The target is a TPR repeat-containing protein from Desulfatibacillum aliphaticivorans.

Target sequence: MLGKFDQAEPLYKRAMQITEKTYGRNNPNTANVLFNTGLLCYSRKEYKKAVELVAEATDIMEKTLGADHPETIRYKDNLKNLRKMMD

Starting antibody Fv, with heavy (HC) and light (LC) chains each numbered sequentially: VH: QVQLVQSGAEVKKPGASVKVSCKASGYISEGIAISWVRQAPGQGIEWMGWIILQNGLNNYAQKVQGRVTMTTDRSTSTAYMDLRSLRSDDTAVYYCARTYIGGDSEEASEKAFDVWGQGTTVTVSS VL: DVVMTQSPLSLPVTLGQPASISCRSSQSLDDPPDPVDLNWFQQRPGQSPRRLIYKVSNRSSGVPDRFSGSGSGTDFTLKISRVEAEDVGFYYCMQYSVVPTTFGGGTKVEIK

Structure prediction before any mutation:
């Protein structure tokens, strides 16, 4: 679920609109947009939003490229590291 | 106060891998990241990705995804960039540069690409 | 990806005269309330890039005050008020407001 993001919302909305029109929701390119937006949220200390976006991106990668794909593994490792910071 | 020192030049054949190191010296706070860029001969500068030294969070440029792995060794404050399946168009000078991820926006701006390594020339030829 | 387009690609200048380099982004870089993350770099032949300007208009430590930056939205400018011989080299803009970070193609400054 893509929620609203106070500081990142304009850039995120534009990128997501283009990507969804081009590739559809369940696509590695869509996952990449979500992942990048999540790390942008992280850079702005919006940690809860960052975890939500990276988790969604990771789910898409698992469903499209599979759990053993190197990029899916990288996404999962980033998600794990993000979650550790919220403790 | 931070200095970045990179590993030496490499000559590789197509299909090989190269691993470039970037050692940071000086004070390293939690948000400090190493960005990697490259510059092919006579060309502009291309961003490859970043990795945070302290926690390993990373982001790669889409064009190098699948061929690059960035890692860190916290004990030596060293970042690594491993580029696999080399092609002749990977011939470039590879730079590491400091940036700041996950901090205050003023600090992130002040530390954005403010310190650069000396560059590592990677030549890929038959 | 945000495309950063610099003009001119080559800028022959007379010593002591002003010079101006343009950088245009393919989309607005405005991100209120956050600052615009737009930097300028100088690269002399055989050297690493050196940051001149960050956040559109802030000079980095040790950068002469003849260098200044300005702009917003899609249009950004680096100015050299009086060009000196040491200013020869390539100049690059860079944005990092939008992932991925992208650089302009560069502007070669040379003395005519």
């Amino acid at each position: 679920m893509l929620g609203k993001f106070d500081q990142a919302e304009p850039l995120y909305k534009r990128a997501m609109q283009i990507t969804e029109k081009t590739y559809g929701r369940n696509n590695p390119n869509t996952a990449n947009v979500l992942f990048n937006t999540g790390l942008l949220c992280y850079s702005r200390k919006e940690y809860k939003k960052a975890v939500e976006l990276v988790a969604e991106a990771t789910d898409i990668m698992e469903k499209t490229l599979g759990a053993d794909h190197p990029e899916t593994i990288r996404y999962k490792d980033n998600l794990k590291n993000l979650r550790k910071m919220m403790d | 106060q931070v200095q970045l020192v990179q590993s030496g030049a490499e000559v590789k054949k197509p299909g090989a891998s190269v691993k470039v190191s970037c050692k940071a010296s000086g004070y390293i706070s939690e948000g400090i990241a190493i960005s990697w860029v490259r510059q092919a001969p006579g060309q502009g500068i291309e961003w490859m990705g970043w990795i945070i030294l302290q926690n390993g969070l990373n982001n790669y440029a889409q064009k190098v995804q699948g061929r690059v792995t960035m890692t860190t060794d916290r004990s030596t404050s060293t970042a690594y960039m491993d580029l696999r399946s080399l092609r002749s168009d990977d011939t470039a000078v590879y730079y590491c540069a400091r940036t700041y991820i996950g901090g205050d926006s003023e600090e992130a701006s002040e530390k954005a690409f403010d310190v650069w390594g000396q560059g590592t020339t990677v030549t890929v030829s038959s | 990806d945000v495309v950063m387009t610099q003009s001119p690609l080559s800028l022959p200048v007379t010593l002591g005269q002003p010079a101006s380099i343009s950088c245009r982004s393919s989309q607005s870089l405005d991100d209120p309330p956050d600052p615009v993350d737009l930097n300028w770099f100088q690269q002399r032949p055989g050297q690493s890039p050196r940051r001149l300007i960050y956040k559109v208009s802030n000079r980095s430590s040790g950068v002469p005050d003849r260098f200044s930056g300005s702009g917003s939205g899609t249009d950004f400018t680096l100015k050299i008020s009086r060009v000196e011989a040491e200013d020869v080299g390539f100049y690059y803009c860079m944005q990092y407001s939008v992932v991925p970070t992208t650089f302009g193609g560069g502007t070669k400054v040379e003395i005519k």

All structures and binding outcomes here are computational predictions, and none has been measured.

## Trial 1: CDR-H2 and CDR-H3

HC N58A + HC G103R ranks far worse than the starting design, which remains the baseline. HC N58 hydrogen-bonds to target R74 and N78, while HC G103 only grazes target S43 and K45. The variant cannot be placed reliably on the target. Losing the amide or bringing arginine near target K45 could each be responsible.

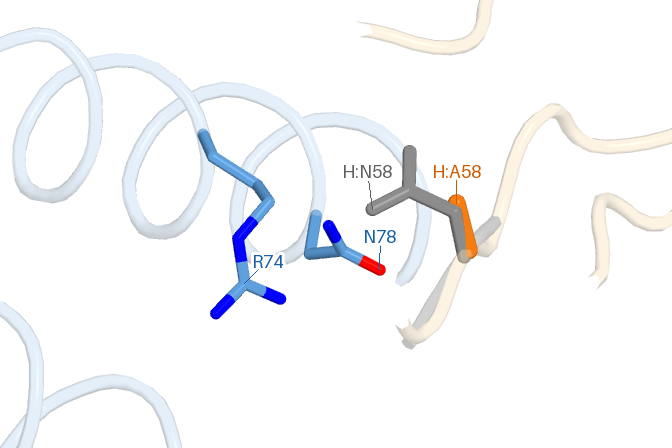
HC N58A is shown near target R74 and N78, with the old side chain gray, the new one orange and target residues blue. Only one of the repeated predictions is pictured each time, with dashes for its possible hydrogen bonds; a bond that most other predictions lack is treated as absent in the text.

## Trial 2: CDR-H2 and CDR-L1

HC W50V + HC L57M + LC D34T is much less likely to bind, by the model. Only HC L57 has steady contacts beforehand, nestling among target Y42, N78, N81 and L82, and no dependable complex emerges afterward. Flexible methionine may fit that patch less well than branched leucine, though the other replacements could also matter.

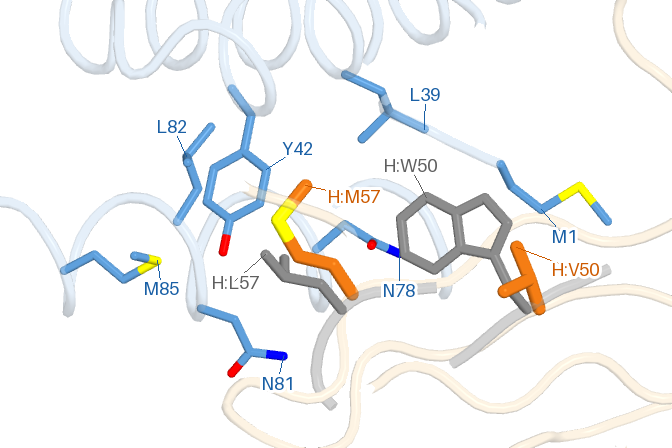
HC L57M + HC W50V is shown with target L39, Y42, N78, N81 and L82.

## Trial 3: CDR-H2 and CDR-L1

HC W50G + LC D31R comes out behind in the prediction. LC 31 trades a faint contact with target Q7 for one with L11, and HC 50 has no steady contact in either form. The contacts explain little, although removing a large tryptophan may deprive nearby loops of support.

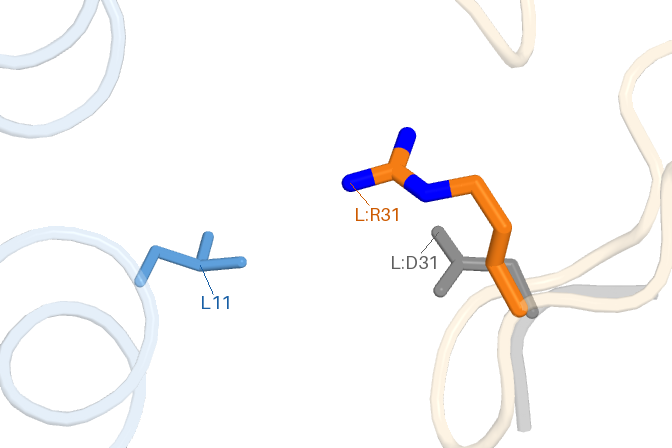
LC D31R is shown beside target L11, with the old binder laid onto the new pose.

## Trial 4: CDR-H2

Predicted affinity falls with HC N58T. Threonine keeps the hydrogen bonding to target N78 but loses both the hydrogen bond and the packing with R74. The binder shifts, bringing LC V99 against target M1. This single replacement suggests that asparagine's reach to target R74 matters.

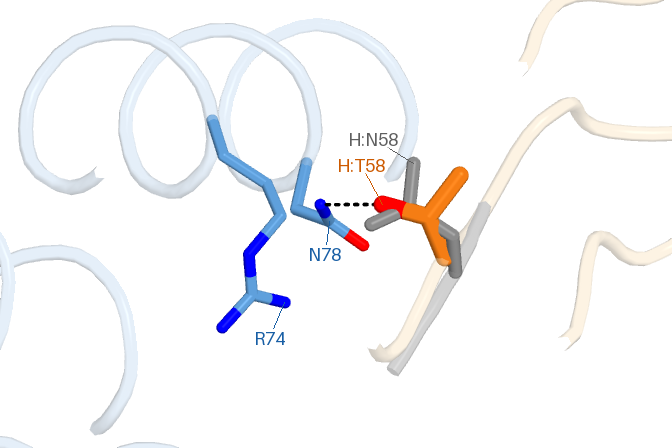
HC N58T is shown with target R74 and N78.

## Trial 5: CDR-H2

HC N58F is predicted to be severely damaging. Where asparagine bonds to target R74 and N78, phenylalanine leaves the binding arrangement uncertain. A bulky ring with no polar groups probably suits these partners poorly.

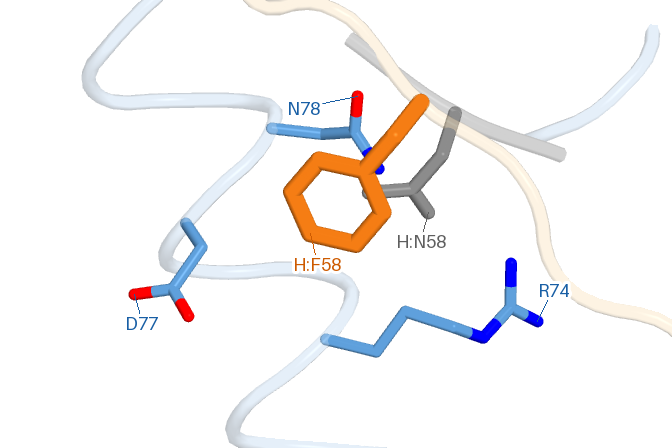
HC N58F is shown near target R74, D77 and N78.

## Trial 6: CDR-L3

LC S97A ranks better and becomes the baseline. Serine has no steady target contact, and alanine only brushes target L11 and Y12. Dropping a hydroxyl beside these largely nonpolar residues may help the loop settle, but such light contact does not fully explain the gain.

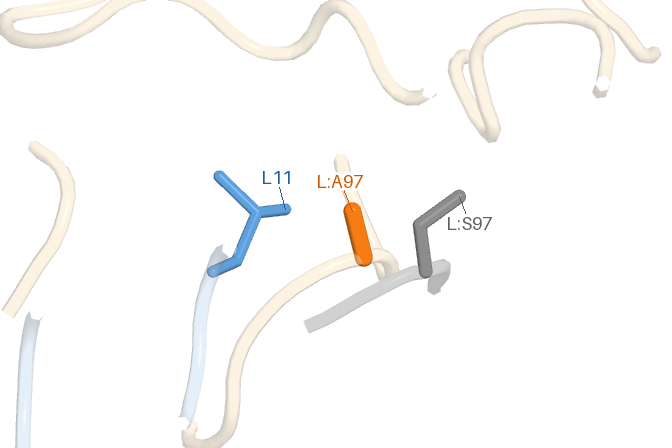
LC S97A is shown beside target L11.

## Trial 7: CDR-H2 and CDR-L3

With HC L57T + LC V99Y, predicted affinity falls sharply. In the baseline, HC L57 fills the patch around target Y42 and L82, while LC V99 rests against target N36 and makes a backbone hydrogen bond to Y12. The variant has no trustworthy placement. Threonine may be too small and polar, tyrosine too large, or both.

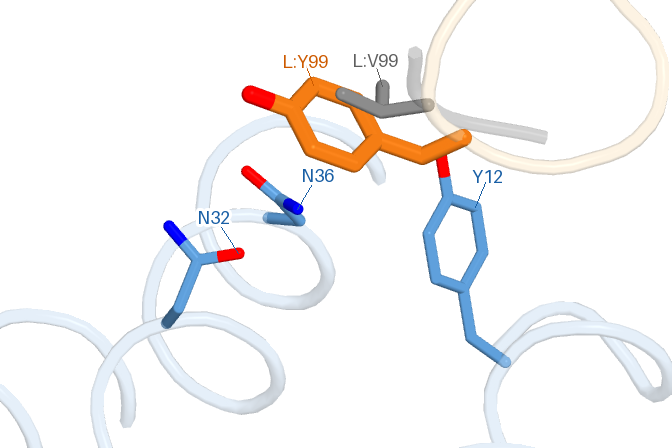
LC V99Y is shown near target Y12, N32 and N36, with the variant laid onto the earlier design's pose.

## Trial 8: CDR-H3, CDR-L1 and CDR-L3

HC K111P + LC D31W + LC T101Y comes out ahead in the prediction, and all three are carried forward. LC D31 only skims target P10 and R44, whereas tryptophan lies against target A8. Neither HC 111 nor LC 101 makes steady contact before or after.

Elsewhere, HC N59 gains packing with target F35, LC Q27 meets target L11, and LC D34 forms a salt bridge with target R44. The broad ring plausibly helps seat the light chain, but its contribution is not isolated.

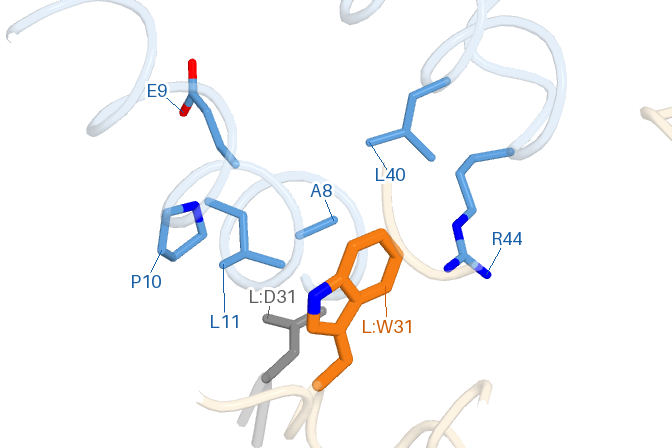
LC D31W is shown among target A8, E9, P10, L11, L40 and R44.

## Trial 9: CDR-H2 and CDR-L1

HC N58R + LC D34L ranks far below the new baseline. Arginine keeps the backbone hydrogen bond to target N78 and forms a salt bridge with D77, but gives up R74. Leucine forfeits the salt bridges from LC D34 to target K4 and R44. Packing also disappears between HC N59 and target F35, and between LC V99 and target N36. The new charge pair apparently cannot offset these losses.

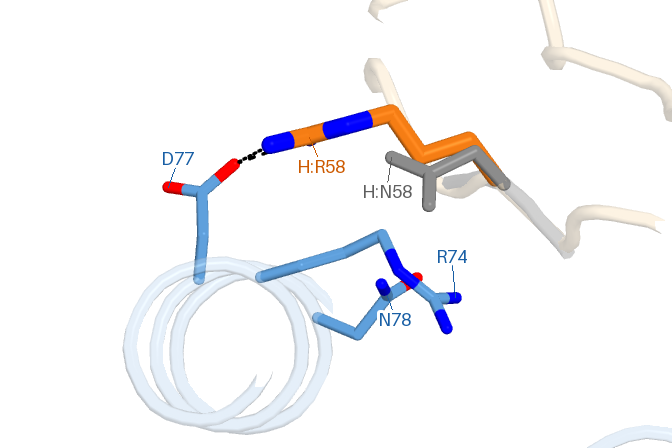
HC N58R is shown with target R74, D77 and N78.

## Trial 10: CDR-H2, CDR-H3 and CDR-L3

By the model, HC N59F + HC G103N + LC V98D is far less likely to bind. Phenylalanine lies against target N36 and L39 but loses the N36 hydrogen bond and the F35 contact. LC D98 exchanges valine's packing against target L11 and Y12 for a hydrogen bond to Y12, and HC N103 merely grazes target S43 and K45.

The binder moves, and LC W31 reaches target K4, but HC W50, L57 and N58 lose packing with target L39, N81 and R74, respectively. This broad disturbance probably explains the drop, without singling out one replacement.

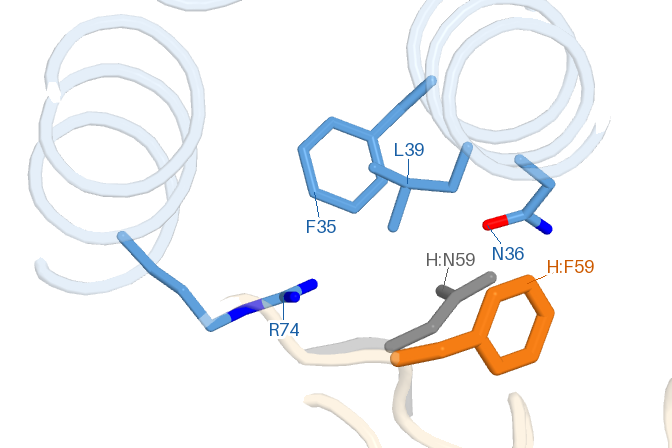
HC N59F is shown near target F35, N36, L39 and R74.

## Trial 11: CDR-L1 and CDR-L3

LC W31Y + LC P32T + LC V98T is predicted to be tolerated, ranking about level, and is not adopted. The ring at LC 31 moves from target A8 to P10, LC 32 still has no steady contact, and LC T98 covers target L11 and Y12 as valine does. Similar shapes seem to suffice. LC D34 loses its salt bridge with target R44, suggesting that this pairing is not essential.

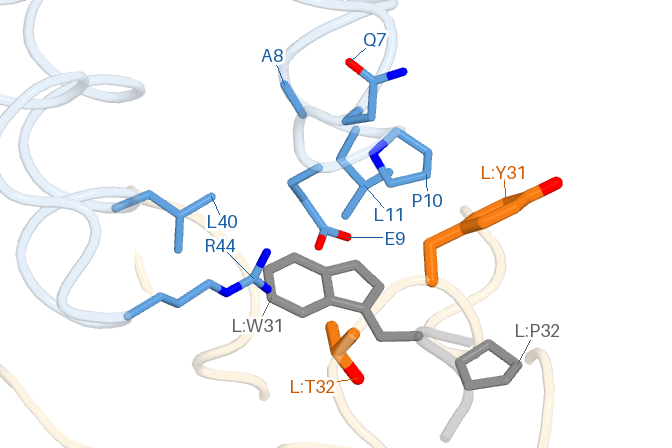
LC W31Y + LC P32T is shown with target A8, P10, L11 and R44.

## Trial 12: CDR-H1 and CDR-H2

Predicted affinity rises with HC E30P + HC N59T, and both join the baseline. Threonine keeps the hydrogen bond to target N36 and the packing against L39, while letting go of F35. HC N55 gains contact with target M85, and LC Q27 loses its packing with target L11.

A small polar side chain seems to suit HC 59. HC 30 has no steady contact either way, but proline could contribute by stiffening its loop.

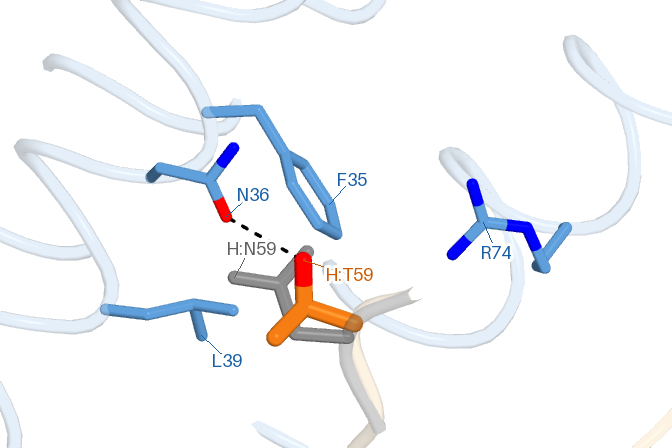
HC N59T is shown with target F35, N36, L39 and R74.

## Trial 13: CDR-H3 and CDR-L1

HC I101H + LC W31M comes out far behind in the prediction. Histidine leans on target S43 in place of Y42. LC W31 spans target E9, P10, L11 and R44 in this baseline, while methionine retains only E9. HC Q62 also loses its packing with target N32, and LC V98 and V99 lose their hold on target Y12. Poorer nonpolar coverage at either replaced position could account for the result.

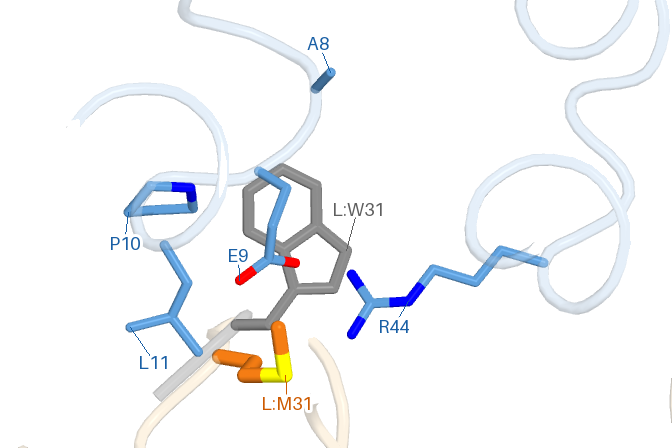
LC W31M is shown among target A8, E9, P10, L11 and R44.

## Trial 14: CDR-H3 and CDR-L1

HC I101W + LC S28L ranks much worse. Tryptophan meets target Y42 as isoleucine does, and LC 28 remains in marginal contact with target L11. HC Q62 loses its packing with target N32. The larger ring may strain the fit, but the contacts do not explain so large a fall.

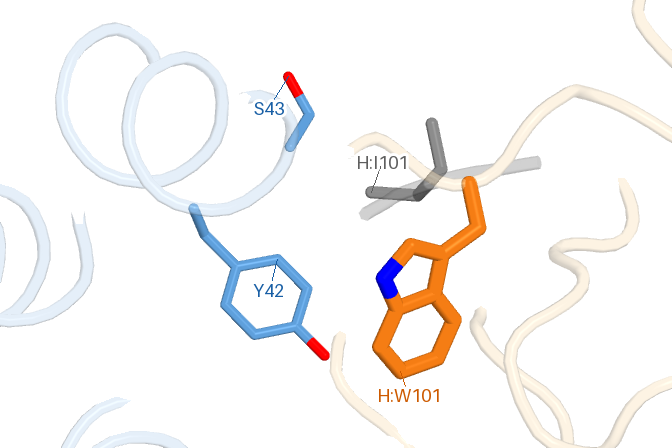
HC I101W is shown beside target Y42 and S43.

## Trial 15: CDR-H2 and CDR-H3

HC N58P + HC G102N is predicted to be highly damaging. Beforehand, HC N58 bonds to target R74 and N78, and HC G102 skims target Y42 and S43. Afterward, the model finds no convincing complex. Proline removes both the side-chain amide and the backbone NH, a plausible cause, though replacing glycine may also distort CDR-H3.

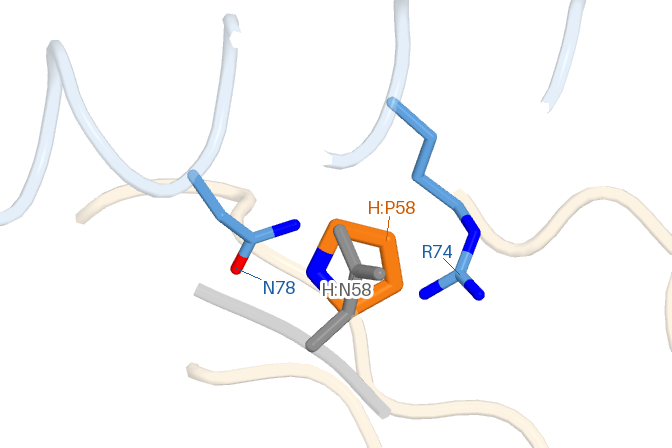
HC N58P is shown near target R74 and N78, with the variant laid onto the earlier design's pose.

## Trial 16: CDR-H2 and CDR-L1

Predicted affinity falls steeply with HC G56Q + HC N58Q + LC D34Q. HC 56 stays at the fringe of target N78 and N81. HC Q58 still bonds to target N78 and lies against R74, but no longer hydrogen-bonds to it. Neutral LC Q34 loses target R44, and LC W31 loses its packing with target L11. Glutamine may be too long at HC 58, although the LC losses could share the blame.

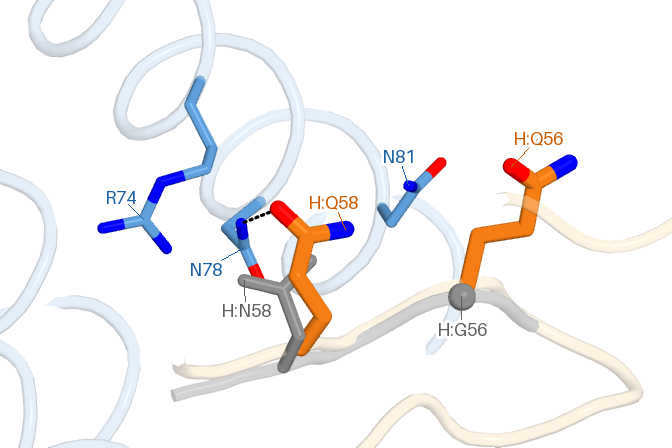
HC N58Q + HC G56Q is shown with target R74, N78 and N81.

## Trial 17: CDR-L1 and CDR-L3

LC L38F + LC V98I leaves predicted affinity about unchanged, and the baseline stands. LC 38 has no steady target contact in either form, and isoleucine sits against target L11 and Y12 as valine does. The patch appears to accept a slightly larger branched side chain.

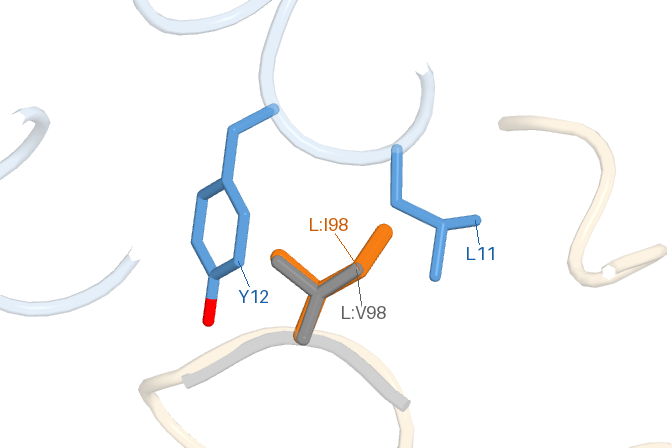
LC V98I is shown beside target L11 and Y12.

## Trial 18: CDR-H2 and CDR-H3

HC L57K + HC D104K is much less likely to bind, by the model. HC L57 sits among target Y42, N78, N81 and L82, while HC D104 just reaches target Y47. The variant's position on the target is unresolved. Putting a charge into leucine's partly nonpolar site is a likely cost, but the charge reversal in CDR-H3 may add to it.

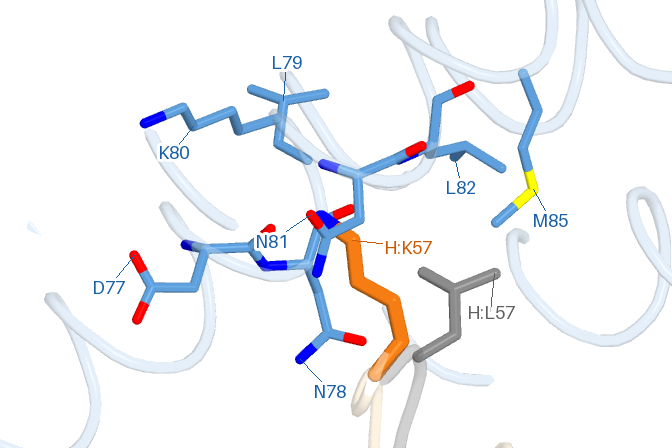
HC L57K is shown near target N78, N81, L82 and M85, with the variant laid onto the earlier design's pose.

## The final design

The best design is the baseline from trial 12, which ranks far better than the start and has a confidently predicted interface. It carries HC E30P + HC N59T + HC K111P + LC D31W + LC S97A + LC T101Y. Of these, only LC S97A is tested alone.

Final sequence: VH: QVQLVQSGAEVKKPGASVKVSCKASGYISPGIAISWVRQAPGQGIEWMGWIILQNGLNTYAQKVQGRVTMTTDRSTSTAYMDLRSLRSDDTAVYYCARTYIGGDSEEASEPAFDVWGQGTTVTVSS VL: DVVMTQSPLSLPVTLGQPASISCRSSQSLDWPPDPVDLNWFQQRPGQSPRRLIYKVSNRSSGVPDRFSGSGSGTDFTLKISRVEAEDVGFYYCMQYAVVPYTFGGGTKVEIK

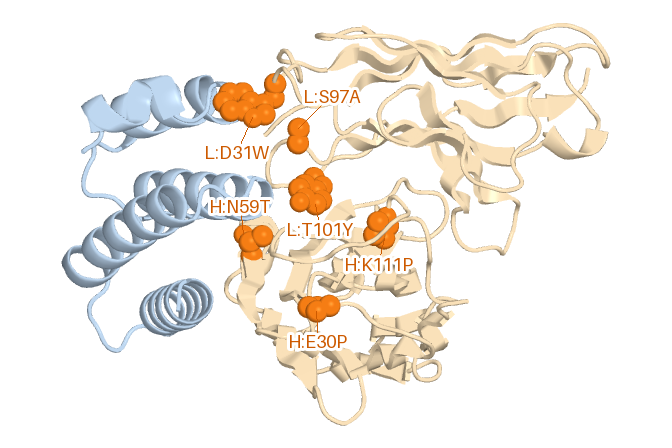
The whole final complex is shown with the target pale blue, the binder pale orange and side chains that differ from the start as orange spheres.

## What the predictions favor

The predictions favor an interface built around CDR-H2. They prefer leucine at HC 57, against target Y42, N78, N81 and L82, and asparagine at HC 58, bonding to target R74 and N78. No alternative tried at HC 58 is seen to keep the hydrogen bond to target R74. HC 59 suits a small polar residue, such as threonine, that bonds to target N36 while touching L39. Around them, HC W50 covers target L39, HC I52 and I101 meet target Y42, and HC N55 reaches target N81 and M85. Framework residues HC Y60, Q62 and Q65 extend the contact.

On the light chain, the predictions favor an aromatic residue at LC 31 near target P10, alanine at LC 97, and a branched residue (valine, threonine or isoleucine) at LC 98 against target L11 and Y12. LC V99 is worth keeping beside target Y12 and N36. So is aspartate at LC 34, even though its salt bridge to target R44 can lapse without a net predicted cost.

The clearest thing to avoid is replacing HC N58. The predictions also discourage changing HC L57 or I101, shrinking HC W50, placing large rings at HC 59 or LC 99, adding charge at LC 98 and removing it at LC 34. These further cautions are less certain, because each rests on replacements made in combination.